# Substitutions in a minibinder against a SnoaL-like domain-containing protein

The target is a SnoaL-like domain-containing protein from leotiomyceta.

Target sequence: MPIDDFIEVSKTGRRNGDHIMHRENGTLVELNPATGRAVGKMKATITQRFSFEGVECDVECDCRFIMWCAKGPSGWKVHFKRLFYEKDKIVPVDGKNVPEFSADELKPYPYGYRYLGAAQARLGHKIKLDLPTMADDDKFRGMYEAMERWLGGEDIRETLGIPV

Starting binder: GSLSDLSEEELEKEKSKLIFQLKALLIFWGKYYNPLLEDSDEEEMEVLTKLIESSKYFETFEITVIMSDGKKKVFELTVPKQ

In silico complex, binder last:
């Protein structure tokens, strides 16, 4: 069956032998049958393998995904997604060695994605510095407000800061 | 089908279906997105959700994606049948 809609997907940056995998660590759904709206709350770990100067590592970034969903004629659709970065770490592949990251390389990035940000920047990516983290109380409270409003049937684009 | 007409058992089945679809979306999304560079939007997530729901019944299907630079990319997604 052909897909009726076209989607626009941001082009990924250059791959350099990297392996990206997301680990799902738990998923809960709140559903309001009166509005046909649901919110998915997912705990996950973004993992990515890097190799720098012959030294392999995995970066593991624990995060929370929030998915705002609605039941449409053809099934459930995800209308909005947000990702909160909680904490990350760098892990040796050989059980011993990781690439060296200086304090100056790590410093620009928030605690929630410090190693992932630094490692991806070393691959040549331009990294957003204002992504939501668990330290941002206003964005965190806004997400819970957006969940409640969505389940009640409201349009939340303004609450999420999304232009129309 | 209005969801308000469903029994409690049927609503739990709807939740489980959605949970499965969100887990599948996570796998697909991680394959094609760099999370540090992107915010998803309603249109993008709608199409990806539709693709995952459709793939529940197909071994292979084609999708066409219009990339942010305007170029078309066609790829196949293979999923197990239920």
């Amino acid at each position: 069956m052909p897909i009726d809609d076209f989607i626009e997907v941001s082009k990924t940056g250059r791959r350099n032998g990297d392996h990206i995998m997301h680990r799902e660590n738990g998923t809960l759904v709140e559903l309001n049958p009166a509005t046909g709206r649901a919110v998915g709350k997912m705990k996950a770990t973004i993992t990515q393998r890097f190799s720098f100067e012959g030294v392999e590592c995995d970066v593991e970034c624990d995060c929370r995904f929030i998915m705002w969903c609605a039941k449409g004629p053809s099934g459930w659709k995800v209308h909005f997604k947000r990702l909160f970065y909680e904490k990350d770490k760098i892990v040796p592949v050989d059980g011993k060695n990781v690439p060296e990251f200086s304090a100056d390389e790590l410093k620009p990035y928030p605690y929630g994605y410090r190693y992932l940000g630094a490692a991806q920047a070393r691959l040549g990516h331009k990294i957003k510095l204002d992504l939501p983290t668990m330290a941002d109380d206003d964005k965190f409270r806004g997400m819970y407000e957006a969940m409640e409003r969505w389940l009640g049937g409201e349009d939340i684009r303004e609450t999420l800061g999304i232009p129309v | 089908g209005s969801l308000s007409d469903l029994s409690e058992e049927e609503l739990e089945k709807e939740k489980s279906k959605l949970i499965f679809q969100l887990k599948a979306l996570l796998i697909f999304w991680g394959k094609y997105y760099n999370p540090l560079l992107e915010d998803s939007d309603e249109e993008e997530m709608e199409v990806l959700t539709k693709l995952i729901e459709s793939s529940k019944y197909f071994e292979t299907f084609e999708i066409t994606v219009i990339m942010s630079d305007g170029k078309k990319k066609v790829f196949e997604l293979t999923v197990p049948k239920q």

Every structure and outcome here reflects how a predictive model sees the interface, and none is a laboratory measurement.

## Tyr33Met + Ser40Glu

This mutant is predicted to be neutral, so the starting binder remains the working design. Neither loop position holds a steady target contact before or after, which probably explains the indifference.

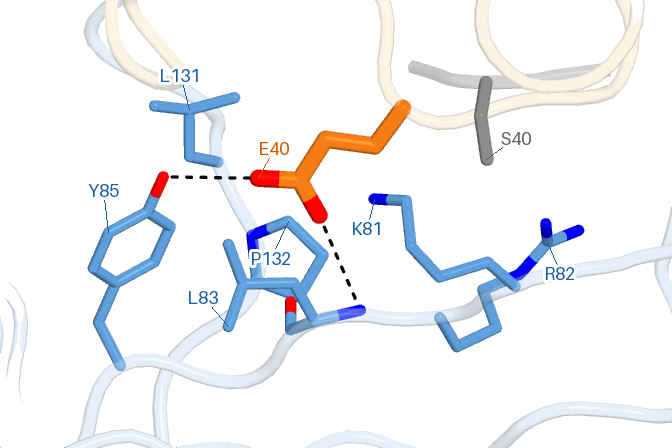
Ser40Glu near target Lys81, Arg82 and Leu83, with the old side chain gray, the new one orange and target residues blue. The close-ups each come from a single predicted structure, whose polar contacts are dashed; the discussion ignores those that don't recur across predictions.

## Met45Ile + Ser68Leu

The pair comes out level in the prediction and is set aside. On the binder's first strand, Met45 grazes target Lys81, whereas Ile45 rests against target Phe80 in a shifted pose. Loop position 68 stays out of contact.

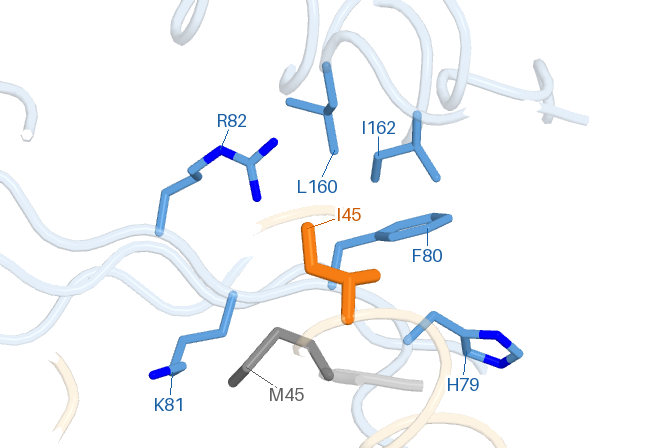
Met45Ile near target Phe80 and Lys81, with the old binder laid onto the new pose.

## Tyr33Asn + Asn34Gln

These loop substitutions are predicted to be tolerated, without displacing the working design. Gln34 preserves the amide hydrogen bond to target Gln120 and also reaches target Ile20, while position 33 remains unengaged. The pose shifts and binder Leu36 leaves target Tyr85 and Tyr113, so gains and losses may cancel.

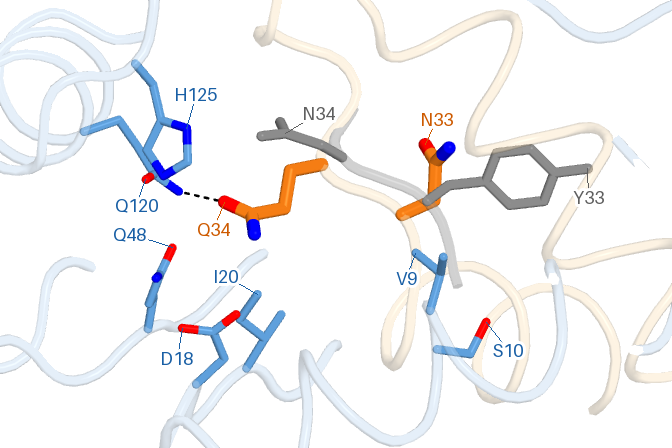
Asn34Gln and Tyr33Asn near target Ile20, Gln120 and His125.

## Glu44Asp + Leu48Lys

This mutant comes out ahead in the prediction and becomes the working design. Neither original residue has a steady contact. The shorter Asp44, in a loop, hydrogen-bonds to target His79, and Lys48, on the first strand, brushes target Ser74.

As the pose adjusts, binder Met45 forms a backbone hydrogen bond with target Val78, and binder Glu46 bonds to target Ser74. Better pairing with the target's strand is a plausible cause, though neither substitution is tested alone.

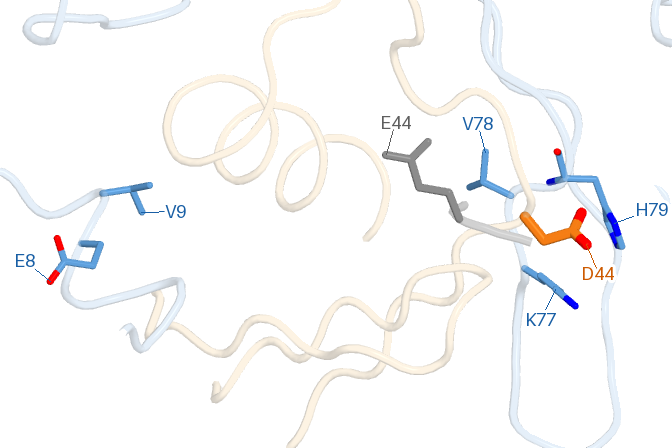
Glu44Asp beside target Lys77, Val78 and His79.

## Leu22Glu + Met45Phe

The prediction puts this mutant behind, and it is dropped. Leu22, in the first helix, lies against target Met67. Glu22 reaches further, touching target Thr27, Gly40, Met42 and Phe65 as well and bonding to the backbone of Lys41 and Met42. Phe45 keeps its strand's backbone bond and adds contact with target Val78 and Lys81.

The extra contacts do not pay off. Burying a carboxylate among methionines and a phenylalanine may cost more than its hydrogen bonds return, although Phe45 could share the blame.

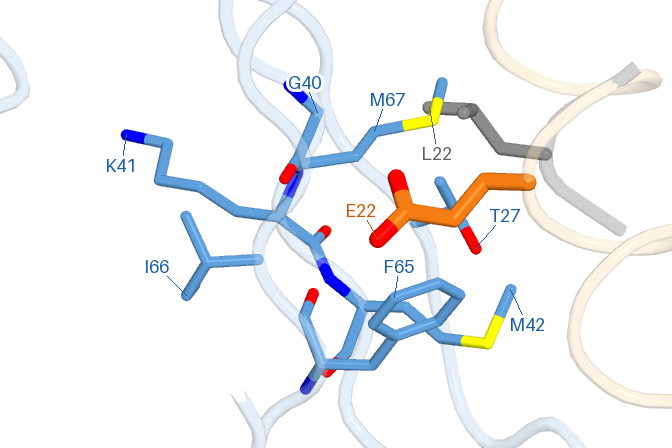
Leu22Glu among target Thr27, Met42, Phe65 and Met67.

## Leu37Gln

On its own, Leu37Gln is predicted to be beneficial, and it is carried forward. Leucine in this loop merely leans on target His125. Glutamine keeps that contact, touches target Ile127 and hydrogen-bonds to target Gln120 and His125. An amide of this reach appears to suit polar neighbors that leucine cannot bond with. Nearby, binder Asp39 and Glu42 also meet target Lys128 and Phe80, respectively.

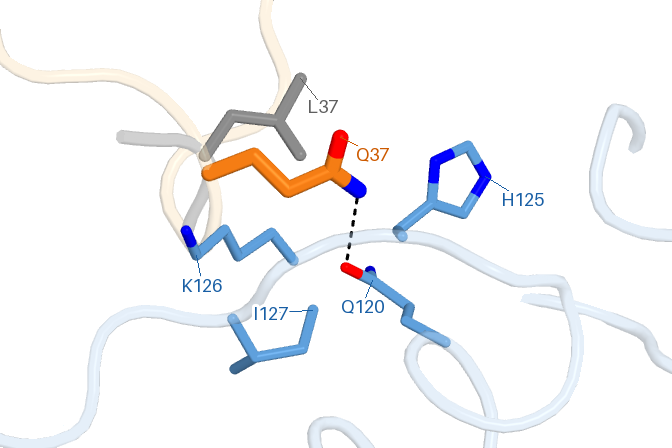
Leu37Gln beside target Gln120, His125 and Ile127.

## Leu3Asp + Gln37Leu + Glu76Asp

Together these are predicted to be deleterious and are not kept. Leu3, in the N-terminal loop, nestles against target Pro33, Lys71 and Trp76, but the small, charged Asp3 only skims Pro33. Restoring Leu37 removes the hydrogen bonds to target Gln120 and His125, undoing a substitution that helped alone. Both losses probably matter, while binder position 76, on the third strand, has no steady contact either way.

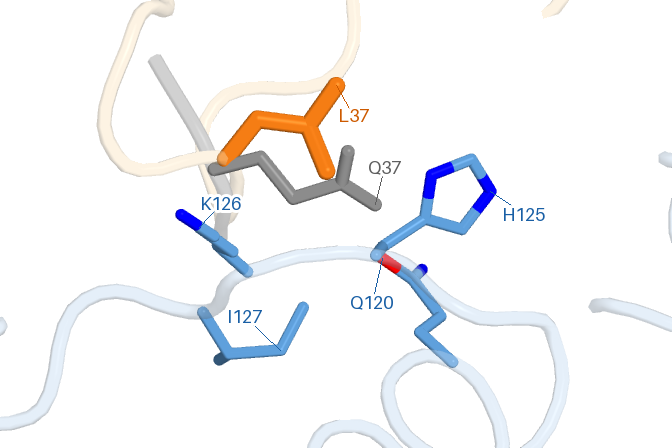
Gln37Leu beside target Gln120, His125 and Ile127.

## Leu36Asn + Gln37His + Phe75Asn

This mutant falls behind the working design in the prediction and is discarded. Leu36 fills a largely hydrophobic pocket of target Tyr85, Tyr113, Leu116, Gln120, Ile127 and Leu131, and its backbone bonds to Lys128. Asn36 gives up most of this for hydrogen bonds to target Gln120 and His125. His37 loses its predecessor's bonds to those same residues and just grazes target Lys128. Position 75, on the third strand, stays out of contact.

Vacating the pocket is a likely cost, but it cannot be separated from the loss of Gln37.

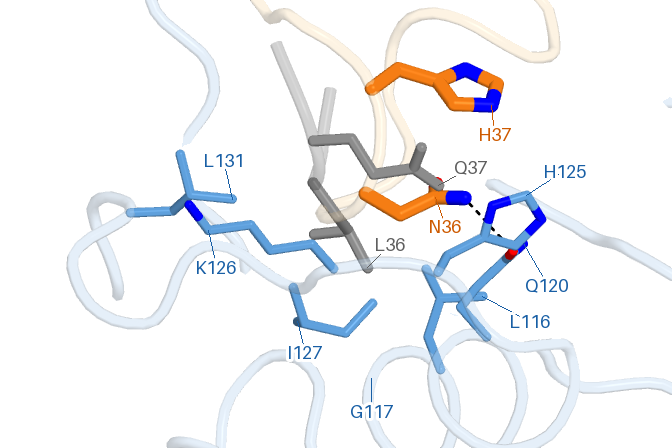
Leu36Asn and Gln37His near target Leu116, Gln120, His125, Ile127 and Leu131.

## Ser55Ala

Ser55Ala is predicted to be neutral and is not adopted. This loop position lies away from the target, so removing its hydroxyl costs no interface contact.

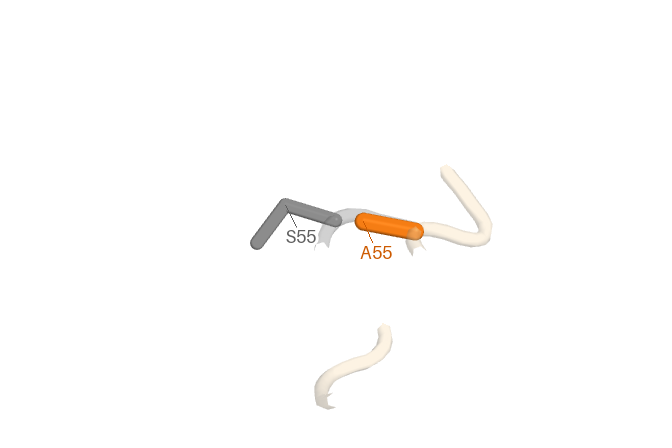
Ser55Ala, with no target residue close enough to be drawn.

## Glu43Met

The prediction treats Glu43Met as tolerated, leaving the working design unchanged. Glu43, in the loop before the first strand, lies over target Val78, Phe80 and Lys81 and forms a salt bridge with Lys81. Methionine loses that bridge and the Phe80 contact but keeps the backbone bond to target His79. The charge here therefore seems dispensable.

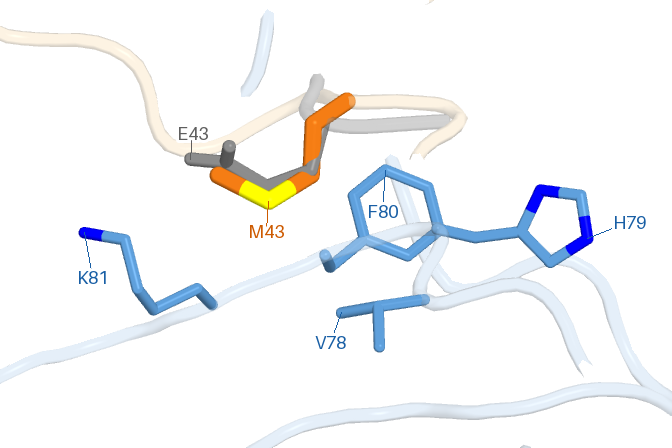
Glu43Met against target Val78, His79, Phe80 and Lys81.

## Leu18Met + Glu43Val + Glu46Gln

This combination is predicted to be advantageous and becomes the working design. In the first helix, the longer, flexible Met18 retains leucine's contacts with target Val29, Cys69 and Trp76 and extends to Ala38. Val43 gives up the salt bridge but keeps the other contacts of Glu43, including target Phe80, and its branched shape suits an extended backbone. On the first strand, Gln46 leaves target Lys77, keeps the bond to Ser74 and adds bonds to the backbone of target Ser74 and Trp76.

Any of these could contribute, and no mutant separates them.

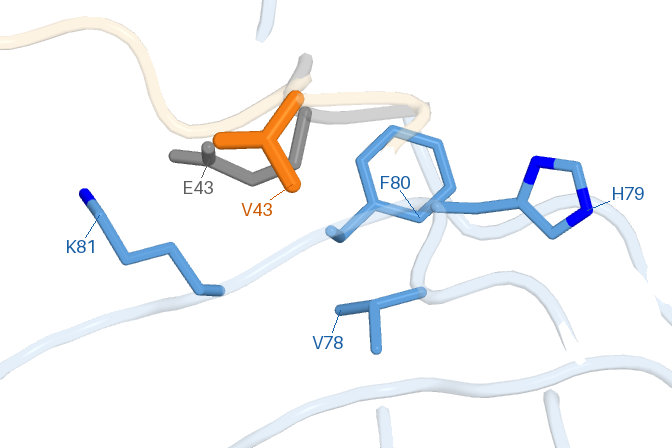
Glu43Val against target Val78, His79, Phe80 and Lys81.

## Ile27Val + Lys31Glu + Asp39Ser

The mutant comes out even in the prediction and is not retained. Helix positions 27 and 31 have no steady contact in either form. In the following loop, Ser39 loses the salt bridge between Asp39 and target Lys128, which suggests that this pairing contributes little.

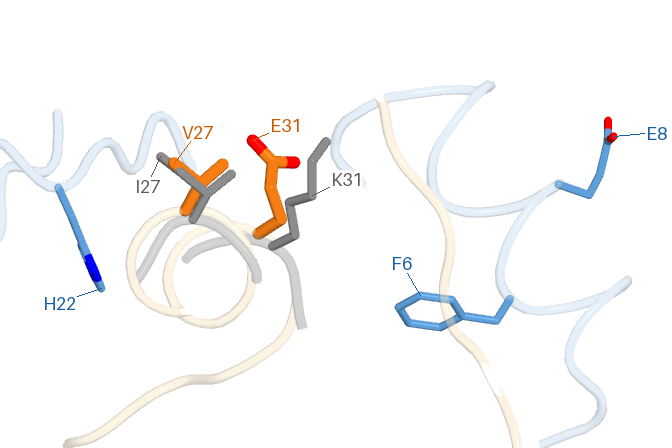
Lys31Glu and Ile27Val near target Phe6, Glu8 and His22.

## Leu26Met + Ile27Leu + Asp41His

A neutral result is predicted, and the working design stands. In the helix, Met26 covers target His22, Glu24, Met42 and Phe65 as leucine does, missing only Ala44, while Leu27 now skims His22. In the loop, His41 loses the salt bridge to target Arg82 but keeps the backbone bond to Lys81 and the contact with Ile162. Preserving the hydrophobic cover and backbone pairing may be enough.

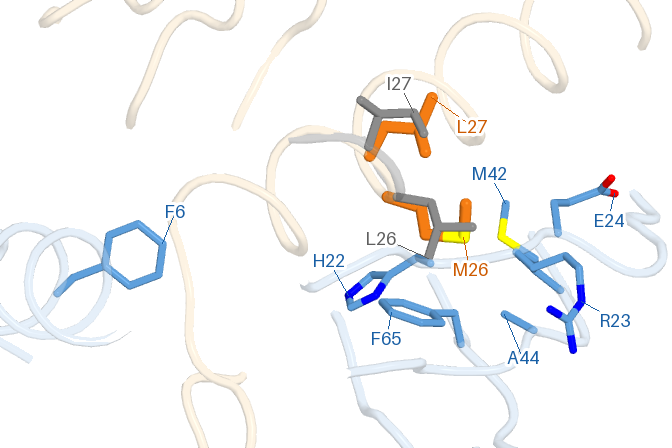
Leu26Met and Ile27Leu near target His22, Glu24, Met42, Ala44 and Phe65.

## Leu3Arg + Leu26Glu + Lys48Asp

These substitutions are predicted to be damaging and are left behind. Arg3 loses target Lys71 and Trp76, making only glancing contact with Pro33 and Ala34. Glu26 gains a hydrogen bond to target His22 but loses Glu24 and Ala44, and places a charge against Met42 and Phe65. Asp48 lacks the bond that Lys48 now makes to the backbone of target Ser74.

Charges at two hydrophobic sites are plausible culprits, though each substitution's share is unknown.

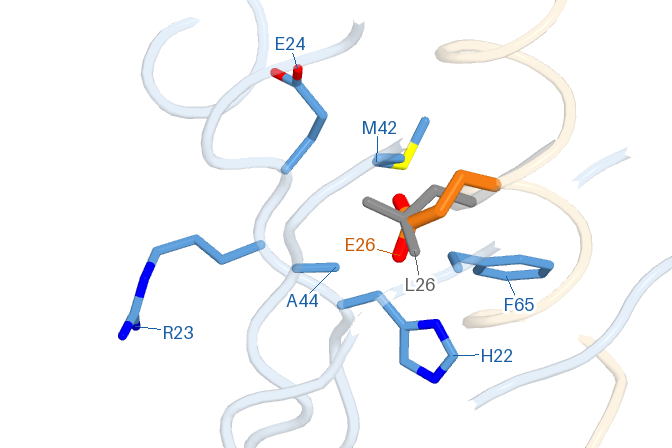
Leu26Glu among target His22, Glu24, Met42 and Phe65.

## Leu3Met + Lys31Phe + Asp41Pro

This mutant is predicted to be tolerated and is not carried forward. Unlike the charged replacements, Met3 holds target Pro33, Lys71 and Trp76, and it adds target Leu31. Phe31 brings a previously unengaged helix position against target Gly13. Pro41 forfeits the salt bridge to target Arg82 but preserves the backbone bond to Lys81, and binder Asp39 pairs with Arg82 instead. The added contacts yield no clear net gain.

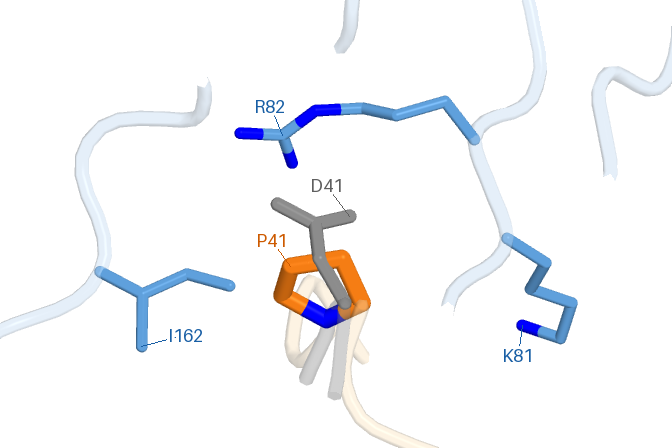
Asp41Pro beside target Lys81, Arg82 and Ile162.

## The resulting design

The best design carries Leu18Met + Leu37Gln + Glu43Val + Glu44Asp + Glu46Gln + Leu48Lys. It comes out far ahead of the starting binder in the prediction, with a confidently modelled interface.

Final binder: GSLSDLSEEELEKEKSKMIFQLKALLIFWGKYYNPLQEDSDEVDMQVKTKLIESSKYFETFEITVIMSDGKKKVFELTVPKQ

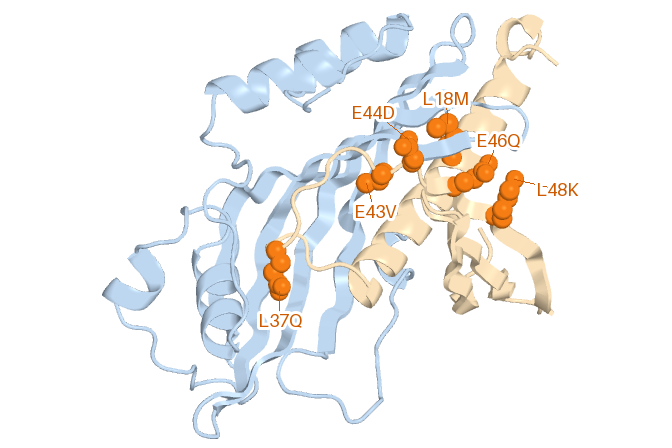
The final complex, with the target pale blue, the binder pale orange and side chains that differ from the start as orange spheres.

## What the target wants

The predictions favor hydrophobic side chains at binder positions 18, 22 and 26, along the helix that covers target Val29, Met42, Phe65, Met67 and Trp76. They also favor leucine or methionine at position 3, against target Pro33 and Trp76. Binder Glu14 and Trp29 flank the helix's hydrophobic stretch, meeting target Lys71 and Phe65 respectively, but are untested.

In the following loop, the predictions favor Leu36 in the pocket by target Tyr85 and Tyr113, and Gln37 within bonding reach of target His125. Gln37 is the only gain traced to a single substitution.

Binder residues 41 and 43 to 45 pair through their backbone with the target strand from Val78 to Lys81. The favored design has a nonpolar Val43, with polar Asp44, Gln46 and Lys48 bonding to target His79 or around Ser74. Salt bridges from binder positions 39, 41 and 43 appear optional, and changes away from the interface show no evident benefit.

The predictions argue against a charge at binder positions 3, 22 or 26, or a polar residue at 36, even where it adds hydrogen bonds. Each of these is tested only alongside other substitutions, so the pattern is firmer than the case against any one.